Client: The target is a PhoU domain-containing protein from Candidatus Lokiarchaeota archaeon, and the binder is a nanobody.

Target sequence: MGLKVYPFEIFDDIKADLKKINNLCLEAVENLVEMINLMETDFDTAYKKSFHIETLKRSARDAKFKVLGLVYQKPEEKSLRVYLTSKICIKMFDMIVRSEEISDFLRSLIVKYPSK

Starting nanobody: EVQLVESGGGLVQAGGSLRLSCAASGFTVSSYYMYWYRQAPGKEREWVAAIDTDGYTSYADSVKGRFTISRDNSKNTVYLQMNSLKPEDTAVYYCNVIKDPGSPSAEAYWGQGTQVTVSS

Predicted complex (target, then binder):
């Protein structure tokens, strides 16, 4: 499961960064599921997954900043196209943030309740 | 009224450093995404750095490791510390804020810019 690039006409100069955020969303969710599965069998690998998810969030945040900066310098800045593009970007990033928050909580459980 | 006033530009030798300031009024800099952009002669304006409301910073690949964006909330000012400057960094540097991104009332504001010239 994950976000798909909208079928409407996306600004040419931001399309790649939106697709990047979408792909990072998919990867974050996949890694979170893997981390959950590892919580009972391999705390070391689960712990490392949490840092990967954090890295995915940072990459997505960089792409989000670039998208928002480009979108709001468009000549049609108060258009539906600008509004929807920025909203989609922010909502996709929010999904990654939620995934990272869950992974951070799981990481804290590993640290607090080590498998001894 | 929202205003952004950049300062700190000038002429510097390659390898040198400059610190740009963006004094803001009409809003609180910590409440919004703040950006630095630059525009070299004959080129499109390009994103340089950004700072999020929670203090997370992000940079264009061409400046990572050399430039640092920061803010001082007591002075309502955003900074760009530019180290190891190259002639390719020569540009007019602009401060920018996007208020309420992703809302129907979202607005972008720009300063007038400050010139940075890096001699070889």
């Amino acid at each position: 499961m994950g976000l798909k690039v909208y079928p409407f006409e996306i600004f040419d100069d931001i399309k790649a960064d939106l697709k990047k955020i979408n792909n990072l969303c998919l990867e974050a969710v996949e890694n979170l599921v893997e981390m959950i599965n590892l919580m009972e069998t391999d705390f070391d690998t689960a712990y490392k997954k949490s840092f990967h998810i954090e890295t995915l969030k940072r990459s997505a945040r960089d792409a989000k900043f670039k998208v928002l900066g480009l979108v709001y310098q468009k000549p049609e800045e108060k258009s539906l196209r600008v509004y929807l593009t920025s909203k989609i970007c922010i909502k996709m990033f929010d999904m990654i943030v939620r995934s990272e928050e869950i992974s951070d909580f799981l990481r804290s459980l590993i640290v607090k309740y080590p498998s001894k | 009224e929202v205003q952004l006033v950049e300062s700190g530009g000038g002429l510097v030798q390659a390898g040198g450093s400059l610190r740009l300031s963006c004094a803001a009024s009409g809003f609180t800099v910590s409440s919004y995404y703040m950006y630095w952009y630059r525009q070299a002669p004959g080129k499109e304006r390009e994103w340089v750095a950004a700072i999020d409301t929670d203090g997370y910073t992000s940079y264009a690949d061409s400046v990572k490791g050399r430039f640092t964006i920061s803010r001082d909330n007591s002075k309502n000012t955003v900074y760009l510390q530019m180290n190891s400057l190259k002639p390719e960094d020569t540009a007019v540097y602009y401060c920018n804020v996007i208020k309420d991104p992703g809302s129907p009332s979202a607005e972008a504001y720009w300063g007038q810019g400050t010139q940075v010239t890096v001699s070889s």

How does this design sit?

Consultant: All structures and effects here come from computer predictions of the interface, not from measurement. Numbering is sequential along each chain, and residues are the nanobody's unless I assign them to the target.

The nanobody lies along a mostly helical surface. Y33, Y35, A50, D52, Y56 and S58 surround target F65, while CDR2 also makes polar contacts with target R61 and D62. CDR3 gathers around target Y72 and reaches target K78, Y83 and K87. Framework residues Y37, W47, K64 and W110 join in.

Client: What about P to L at position 101 and P to L at position 104, both in CDR3?

Consultant: Predicted binding is unchanged. L101 keeps the proline's contact with target Y72 and trades target I90 for L68, while L104 still rests on target Y83. The leucines seem to exchange one hydrophobic contact for another, so the starting design remains the current lead.

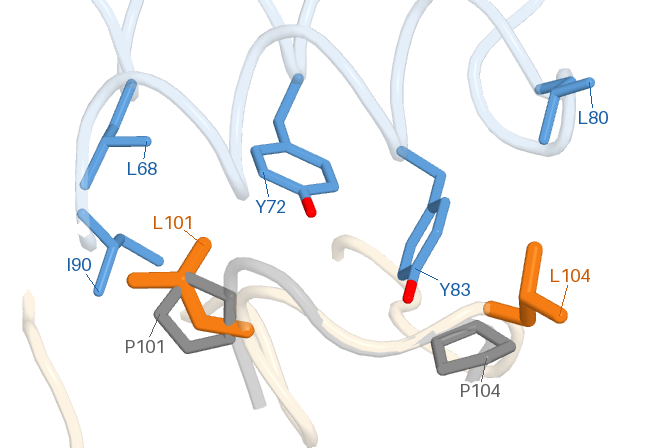
P to L at positions 101 and 104 near target L68, Y72, Y83 and I90, with old side chains gray, new ones orange and target residues blue. Here and below, any dashes link polar atoms that lie close in one sampled model; some don't hold up in repeat predictions, and the text doesn't count them.

Client: And G to N at position 102, in the same loop?

Consultant: That mutant has weaker predicted binding. The glycine backbone hydrogen-bonds to target Y72, S86 and K87; asparagine loses those bonds and only grazes the surface. The loop probably needs glycine's small size or flexibility to bring its backbone so close.

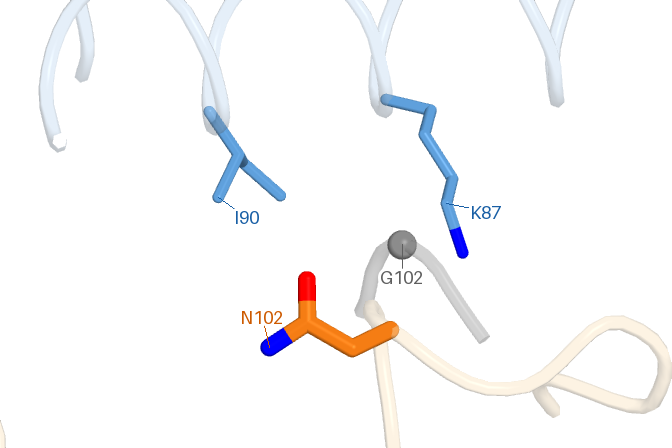
G to N at position 102 near target K87 and I90, with the old binder laid onto the new pose.

Client: What does S to G at position 58, in CDR2, do?

Consultant: Predicted binding is improved, and this becomes the current lead. Serine hydrogen-bonds to target D62 and lies against target F65. Glycine gives up those contacts, but the backbone of neighboring Y59 now bonds to target D62. Removing the side chain may let the strand settle against the helix.

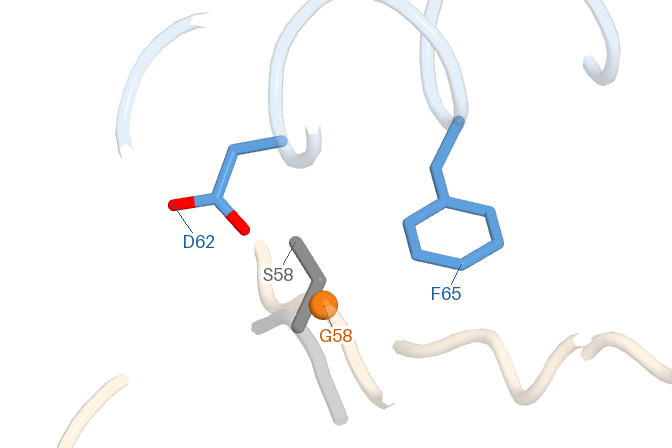
S to G at position 58, beside target D62 and F65.

Client: Suppose we combine D to V at position 52, G to W at position 102 and A to N at position 108.

Consultant: Predicted binding is greatly reduced, and no reliable arrangement of the complex emerges. In the current lead, D52 touches target F65, G102 bonds to target Y72 and K87, and A108 is peripheral. Tryptophan at the close approach of 102 is a plausible cause, but the mutations cannot be separated.

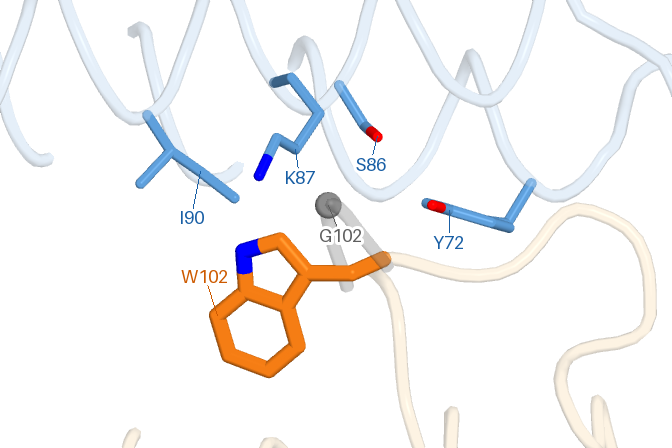
G to W at position 102, with target Y72, S86, K87 and I90.

Client: How does Y to R at position 33, in CDR1, fare?

Consultant: It weakens predicted binding. Tyrosine hydrogen-bonds to target K64 and covers target F65 and L68. Arginine keeps the contact with target F65 but brings a positive charge near that lysine. Repulsion and the missing ring probably both hurt.

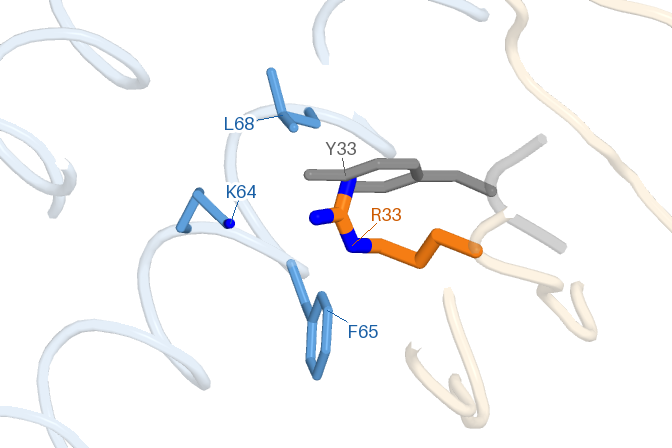
Y to R at position 33, facing target K64, F65 and L68.

Client: Take Y to V at position 35 with T to V at position 57.

Consultant: The pair reduces predicted binding. Y35 lies over target F65 and G69 and hydrogen-bonds to their backbone. Valine, shorter and lacking a hydroxyl, makes no lasting contact there. Position 57 only brushes the target either way, so losing the tyrosine is the likelier cause.

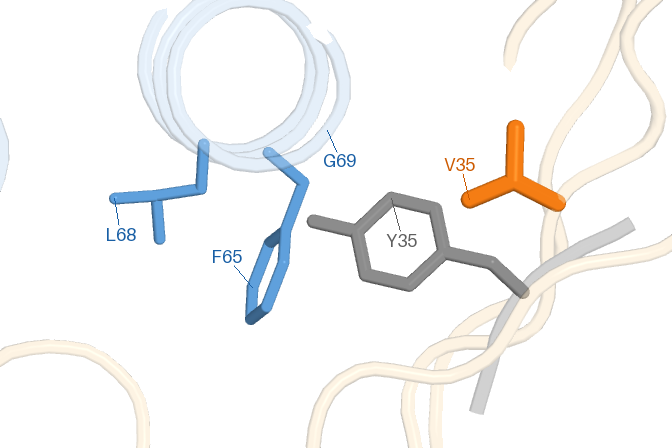
Y to V at position 35, with target F65, L68 and G69.

Client: What happens with G to Y at position 58, Y to H at position 59 and G to W at position 102?

Consultant: Predicted binding is much weaker, with no dependable placement of the nanobody. Both glycines sit where the backbone hydrogen-bonds to the target, through Y59 or G102 itself. Large rings could obstruct either site, though the histidine may also contribute.

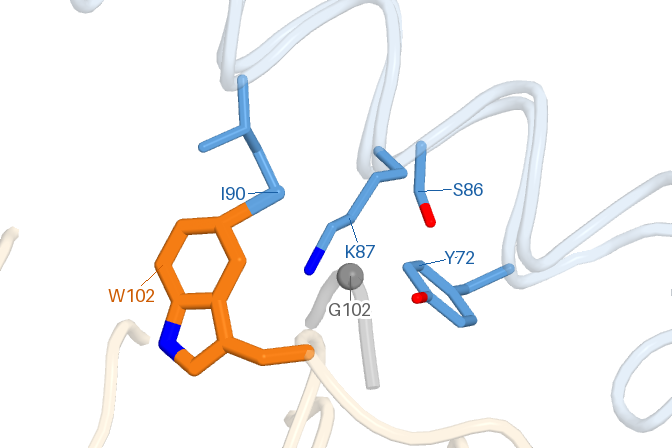
G to W at position 102, shown against target Y72, S86, K87 and I90.

Client: And Y to R at position 56, in CDR2, with E to D at position 107, in CDR3?

Consultant: This mutant has stronger predicted binding and becomes the current lead. Arginine lies against target R61, as tyrosine does, and aspartate keeps glutamate's salt bridge to target K78. Yet each sits near like charge: R56 by target K57 and R61, and D107 by target E77. The contacts don't explain the gain, and neither mutation can be credited alone.

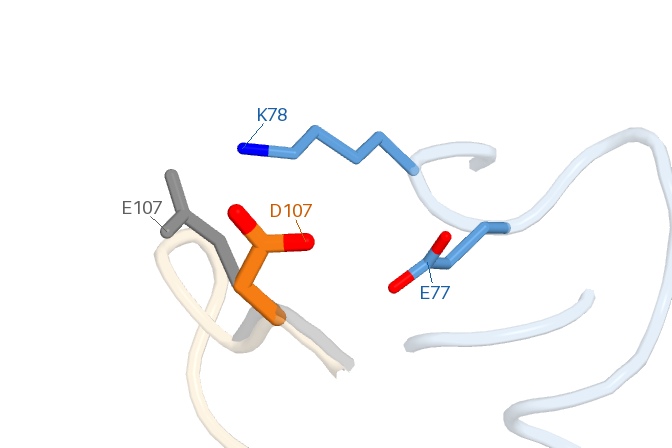
E to D at position 107, beside target E77 and K78.

Client: What about Y to N at position 32, I to L at position 98 and K to R at position 99?

Consultant: Predicted binding is improved, and all three carry into the current lead. Isoleucine touches target Y72, whereas leucine reaches target L68 as well, and the A106 backbone gains a hydrogen bond to target K78. Positions 32 and 99 make no persistent contact before or after. Leucine's differently placed branch may fit the hydrophobic patch better, although the others could influence loop shape.

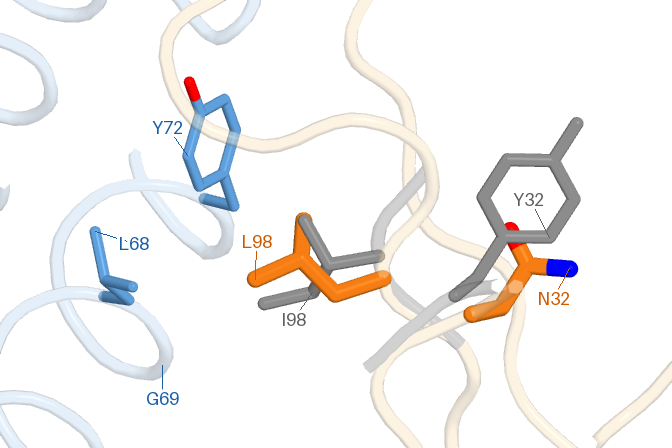
I to L at position 98 and Y to N at position 32, with target L68, G69 and Y72.

Client: Does S to D at position 105, in CDR3, matter?

Consultant: It leaves predicted binding essentially unchanged, so the current lead stays. Both side chains merely skim target K78. A nearby opposite charge apparently adds little without a salt bridge forming.

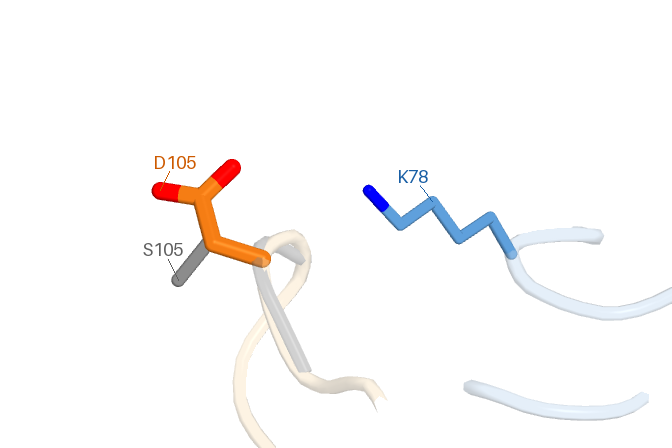
S to D at position 105, near target K78.

Client: Consider R to Y at position 56 with L to F at position 98.

Consultant: Predicted binding is sharply reduced. The restored tyrosine still contacts target R61. Phenylalanine keeps target Y72 but loses L68, and the bond from G102 to target K87 disappears. A rigid ring may displace CDR3, though undoing the arginine could share the blame.

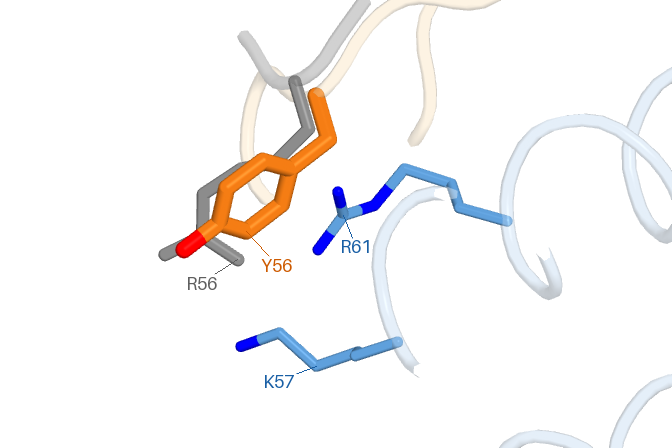
R to Y at position 56, near target K57 and R61.

Client: And Y to R at position 33 together with D to L at position 107?

Consultant: Here predicted binding is far weaker. Arginine again loses tyrosine's hydrogen bond to target K64, and L98 and P101 both leave target L68. Leucine at 107 loses even aspartate's light contact with target E77 and K78. The arginine is unfavorable alone in an earlier design, so it probably explains part of this drop.

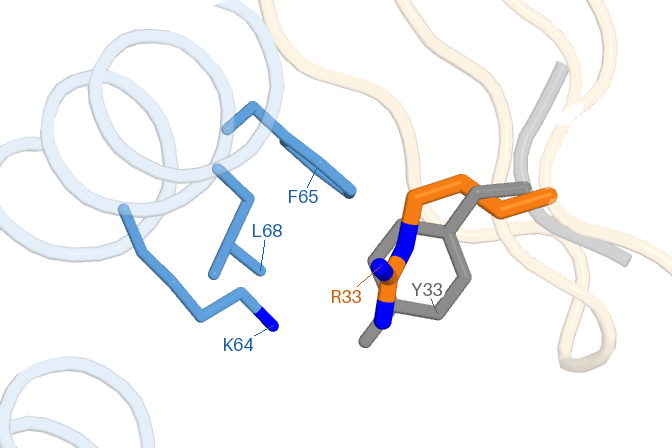
Y to R at position 33, with target K64, F65 and L68.

Client: What follows from G to D at position 58 and Y to I at position 59?

Consultant: A large reduction in predicted binding, and no trustworthy pose. Aspartate would put bulk and negative charge beside target D62, which could disrupt the backbone bond from position 59. Isoleucine's share is unknown.

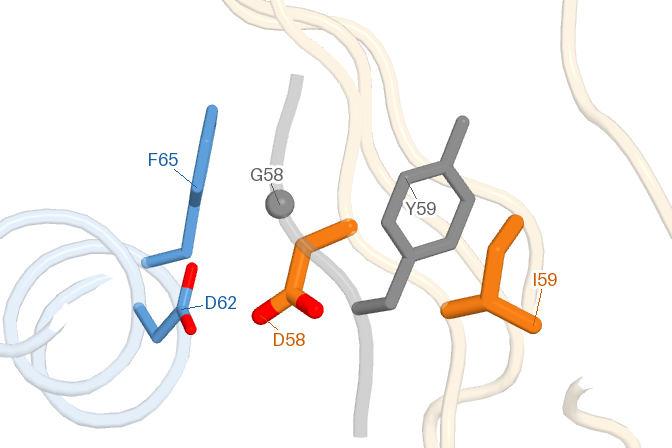
G to D at position 58 and Y to I at position 59, by target D62 and F65.

Client: How about A to D at position 50, D to G at position 52 and D to K at position 107?

Consultant: Predicted binding is much reduced, and the complex has no convincing arrangement. A50 and D52 both rest on target F65 in the current lead. The mutant would press a charge against that ring and remove a neighboring contact, while placing lysine near target K78. Any of these could be costly.

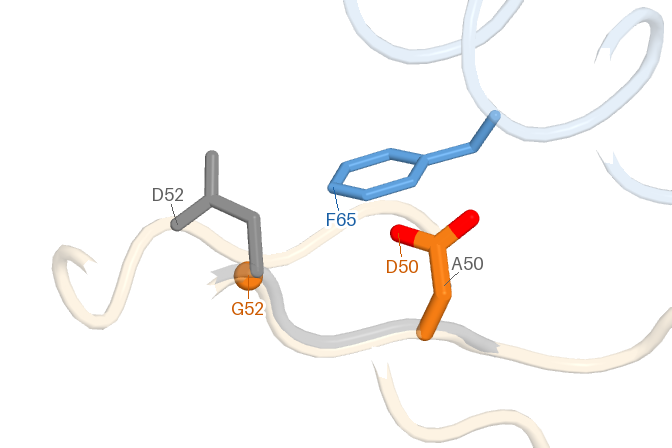
A to D at position 50 and D to G at position 52 near target F65, with the mutant laid onto the earlier design's pose.

Client: What of G to A at position 58 with P to L at position 101?

Consultant: Together they make predicted binding far weaker. Alanine contacts target D62 and F65 more than glycine does, but Y59 loses its backbone bond to target D62. Position 101 shifts from target L68 to Y72. Since that leucine is tolerated in an earlier pair, I suspect the added methyl, without being able to isolate it.

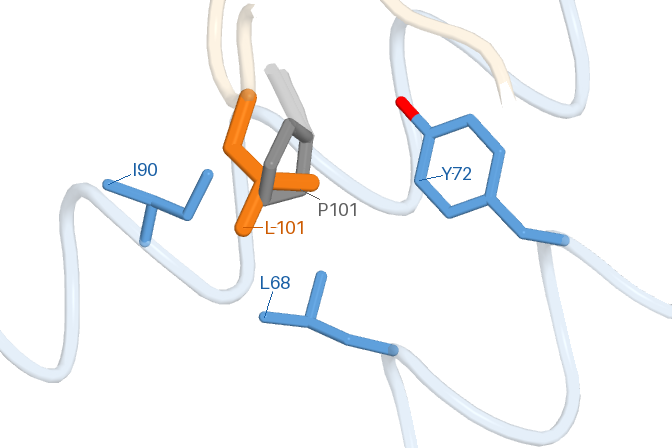
P to L at position 101, with target L68, Y72 and I90.

Client: And R to D at position 56, S to W at position 105 and A to L at position 106?

Consultant: Predicted binding is strongly reduced, even though D56 forms a salt bridge with target R61 where arginine faces like charge. W105 finds no stable contact, and L106 stays on target Y72 but loses the backbone bond to target K78. The extra bulk may disturb CDR3, and a new charge pair evidently does not guarantee a gain.

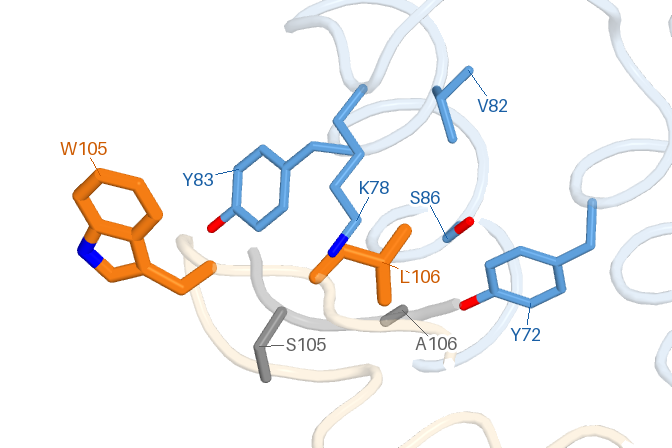
A to L at position 106 and S to W at position 105, with target Y72, K78 and Y83.

Client: What does G to S at position 102 with A to F at position 106 give?

Consultant: Much weaker predicted binding. Serine loses glycine's backbone bonds to target Y72 and K87. Phenylalanine adds contact with target V82 but forfeits the bond to target K78, and P104 leaves target Y83. Both positions seem to suit small residues, though their effects are mixed here.

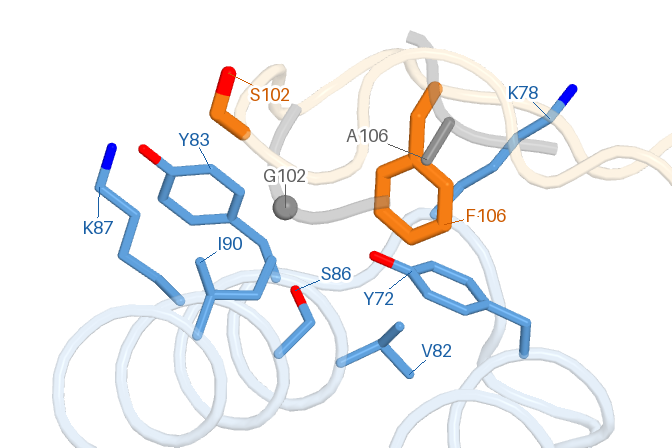
A to F at position 106 and G to S at position 102, with target Y72, K78, V82, Y83 and K87.

Client: And G to P at position 58?

Consultant: On its own, it greatly reduces predicted binding. Proline presses on target F65, which glycine only brushes, but both the Y59 backbone bond and the salt bridge from the nanobody's K64 to target D62 vanish. Its ring probably prevents the close fit that glycine allows.

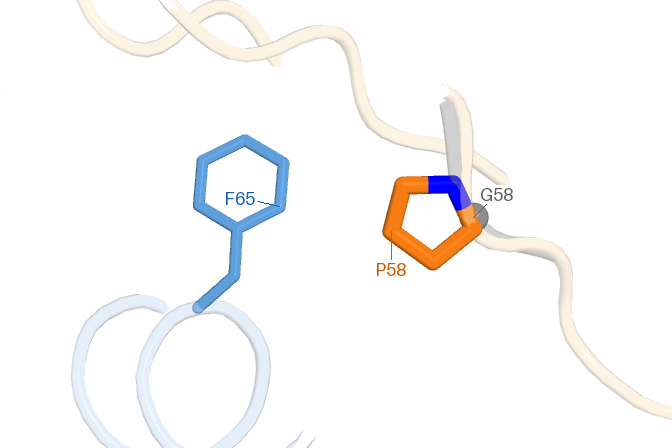
G to P at position 58 beside target F65, with the old binder laid onto the new pose.

Client: Which design comes out best?

Consultant: The current lead, carrying N32, R56, G58, L98, R99 and D107. Its predicted binding is far stronger than the starting design's, and its interface is modelled with confidence.

Final nanobody: EVQLVESGGGLVQAGGSLRLSCAASGFTVSSNYMYWYRQAPGKEREWVAAIDTDGRTGYADSVKGRFTISRDNSKNTVYLQMNSLKPEDTAVYYCNVLRDPGSPSADAYWGQGTQVTVSS

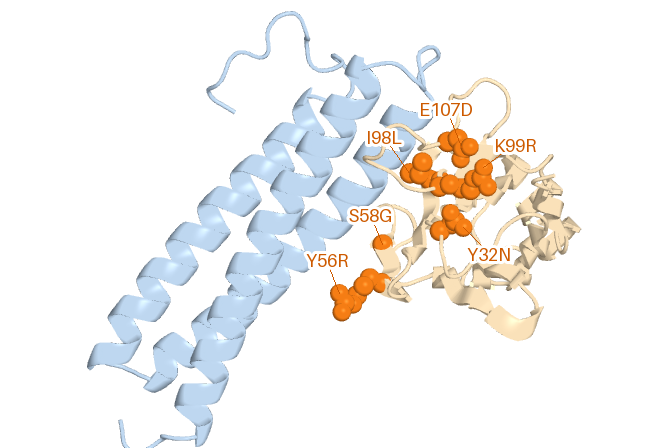
The whole final complex, with the target pale blue, the binder pale orange and side chains that differ from the start as orange spheres.

Client: So what does this target want from a binder?

Consultant: The predictions favor an aromatic and hydrophobic cover over target F65, L68 and Y72, edged with hydrogen bonds. Tyrosines at 33 and 35 provide both, supported by W47, a small A50 and leucine at 98. Framework Y37 and W110 meet target Q73.

They also favor room for the backbone to approach. Glycine at 58 accompanies the Y59 bond to target D62, glycine at 102 bonds to target Y72 and K87, and alanine at 106 bonds to target K78. R56 and D107 are favored as a pair, for unclear reasons.

The predictions argue against side chains at 58 or 102, positive charge at 33 and, less certainly, shortening 35, charging 50 or adding bulk at 98 or 106. Added contacts tend to be a poor trade when they cost those backbone hydrogen bonds.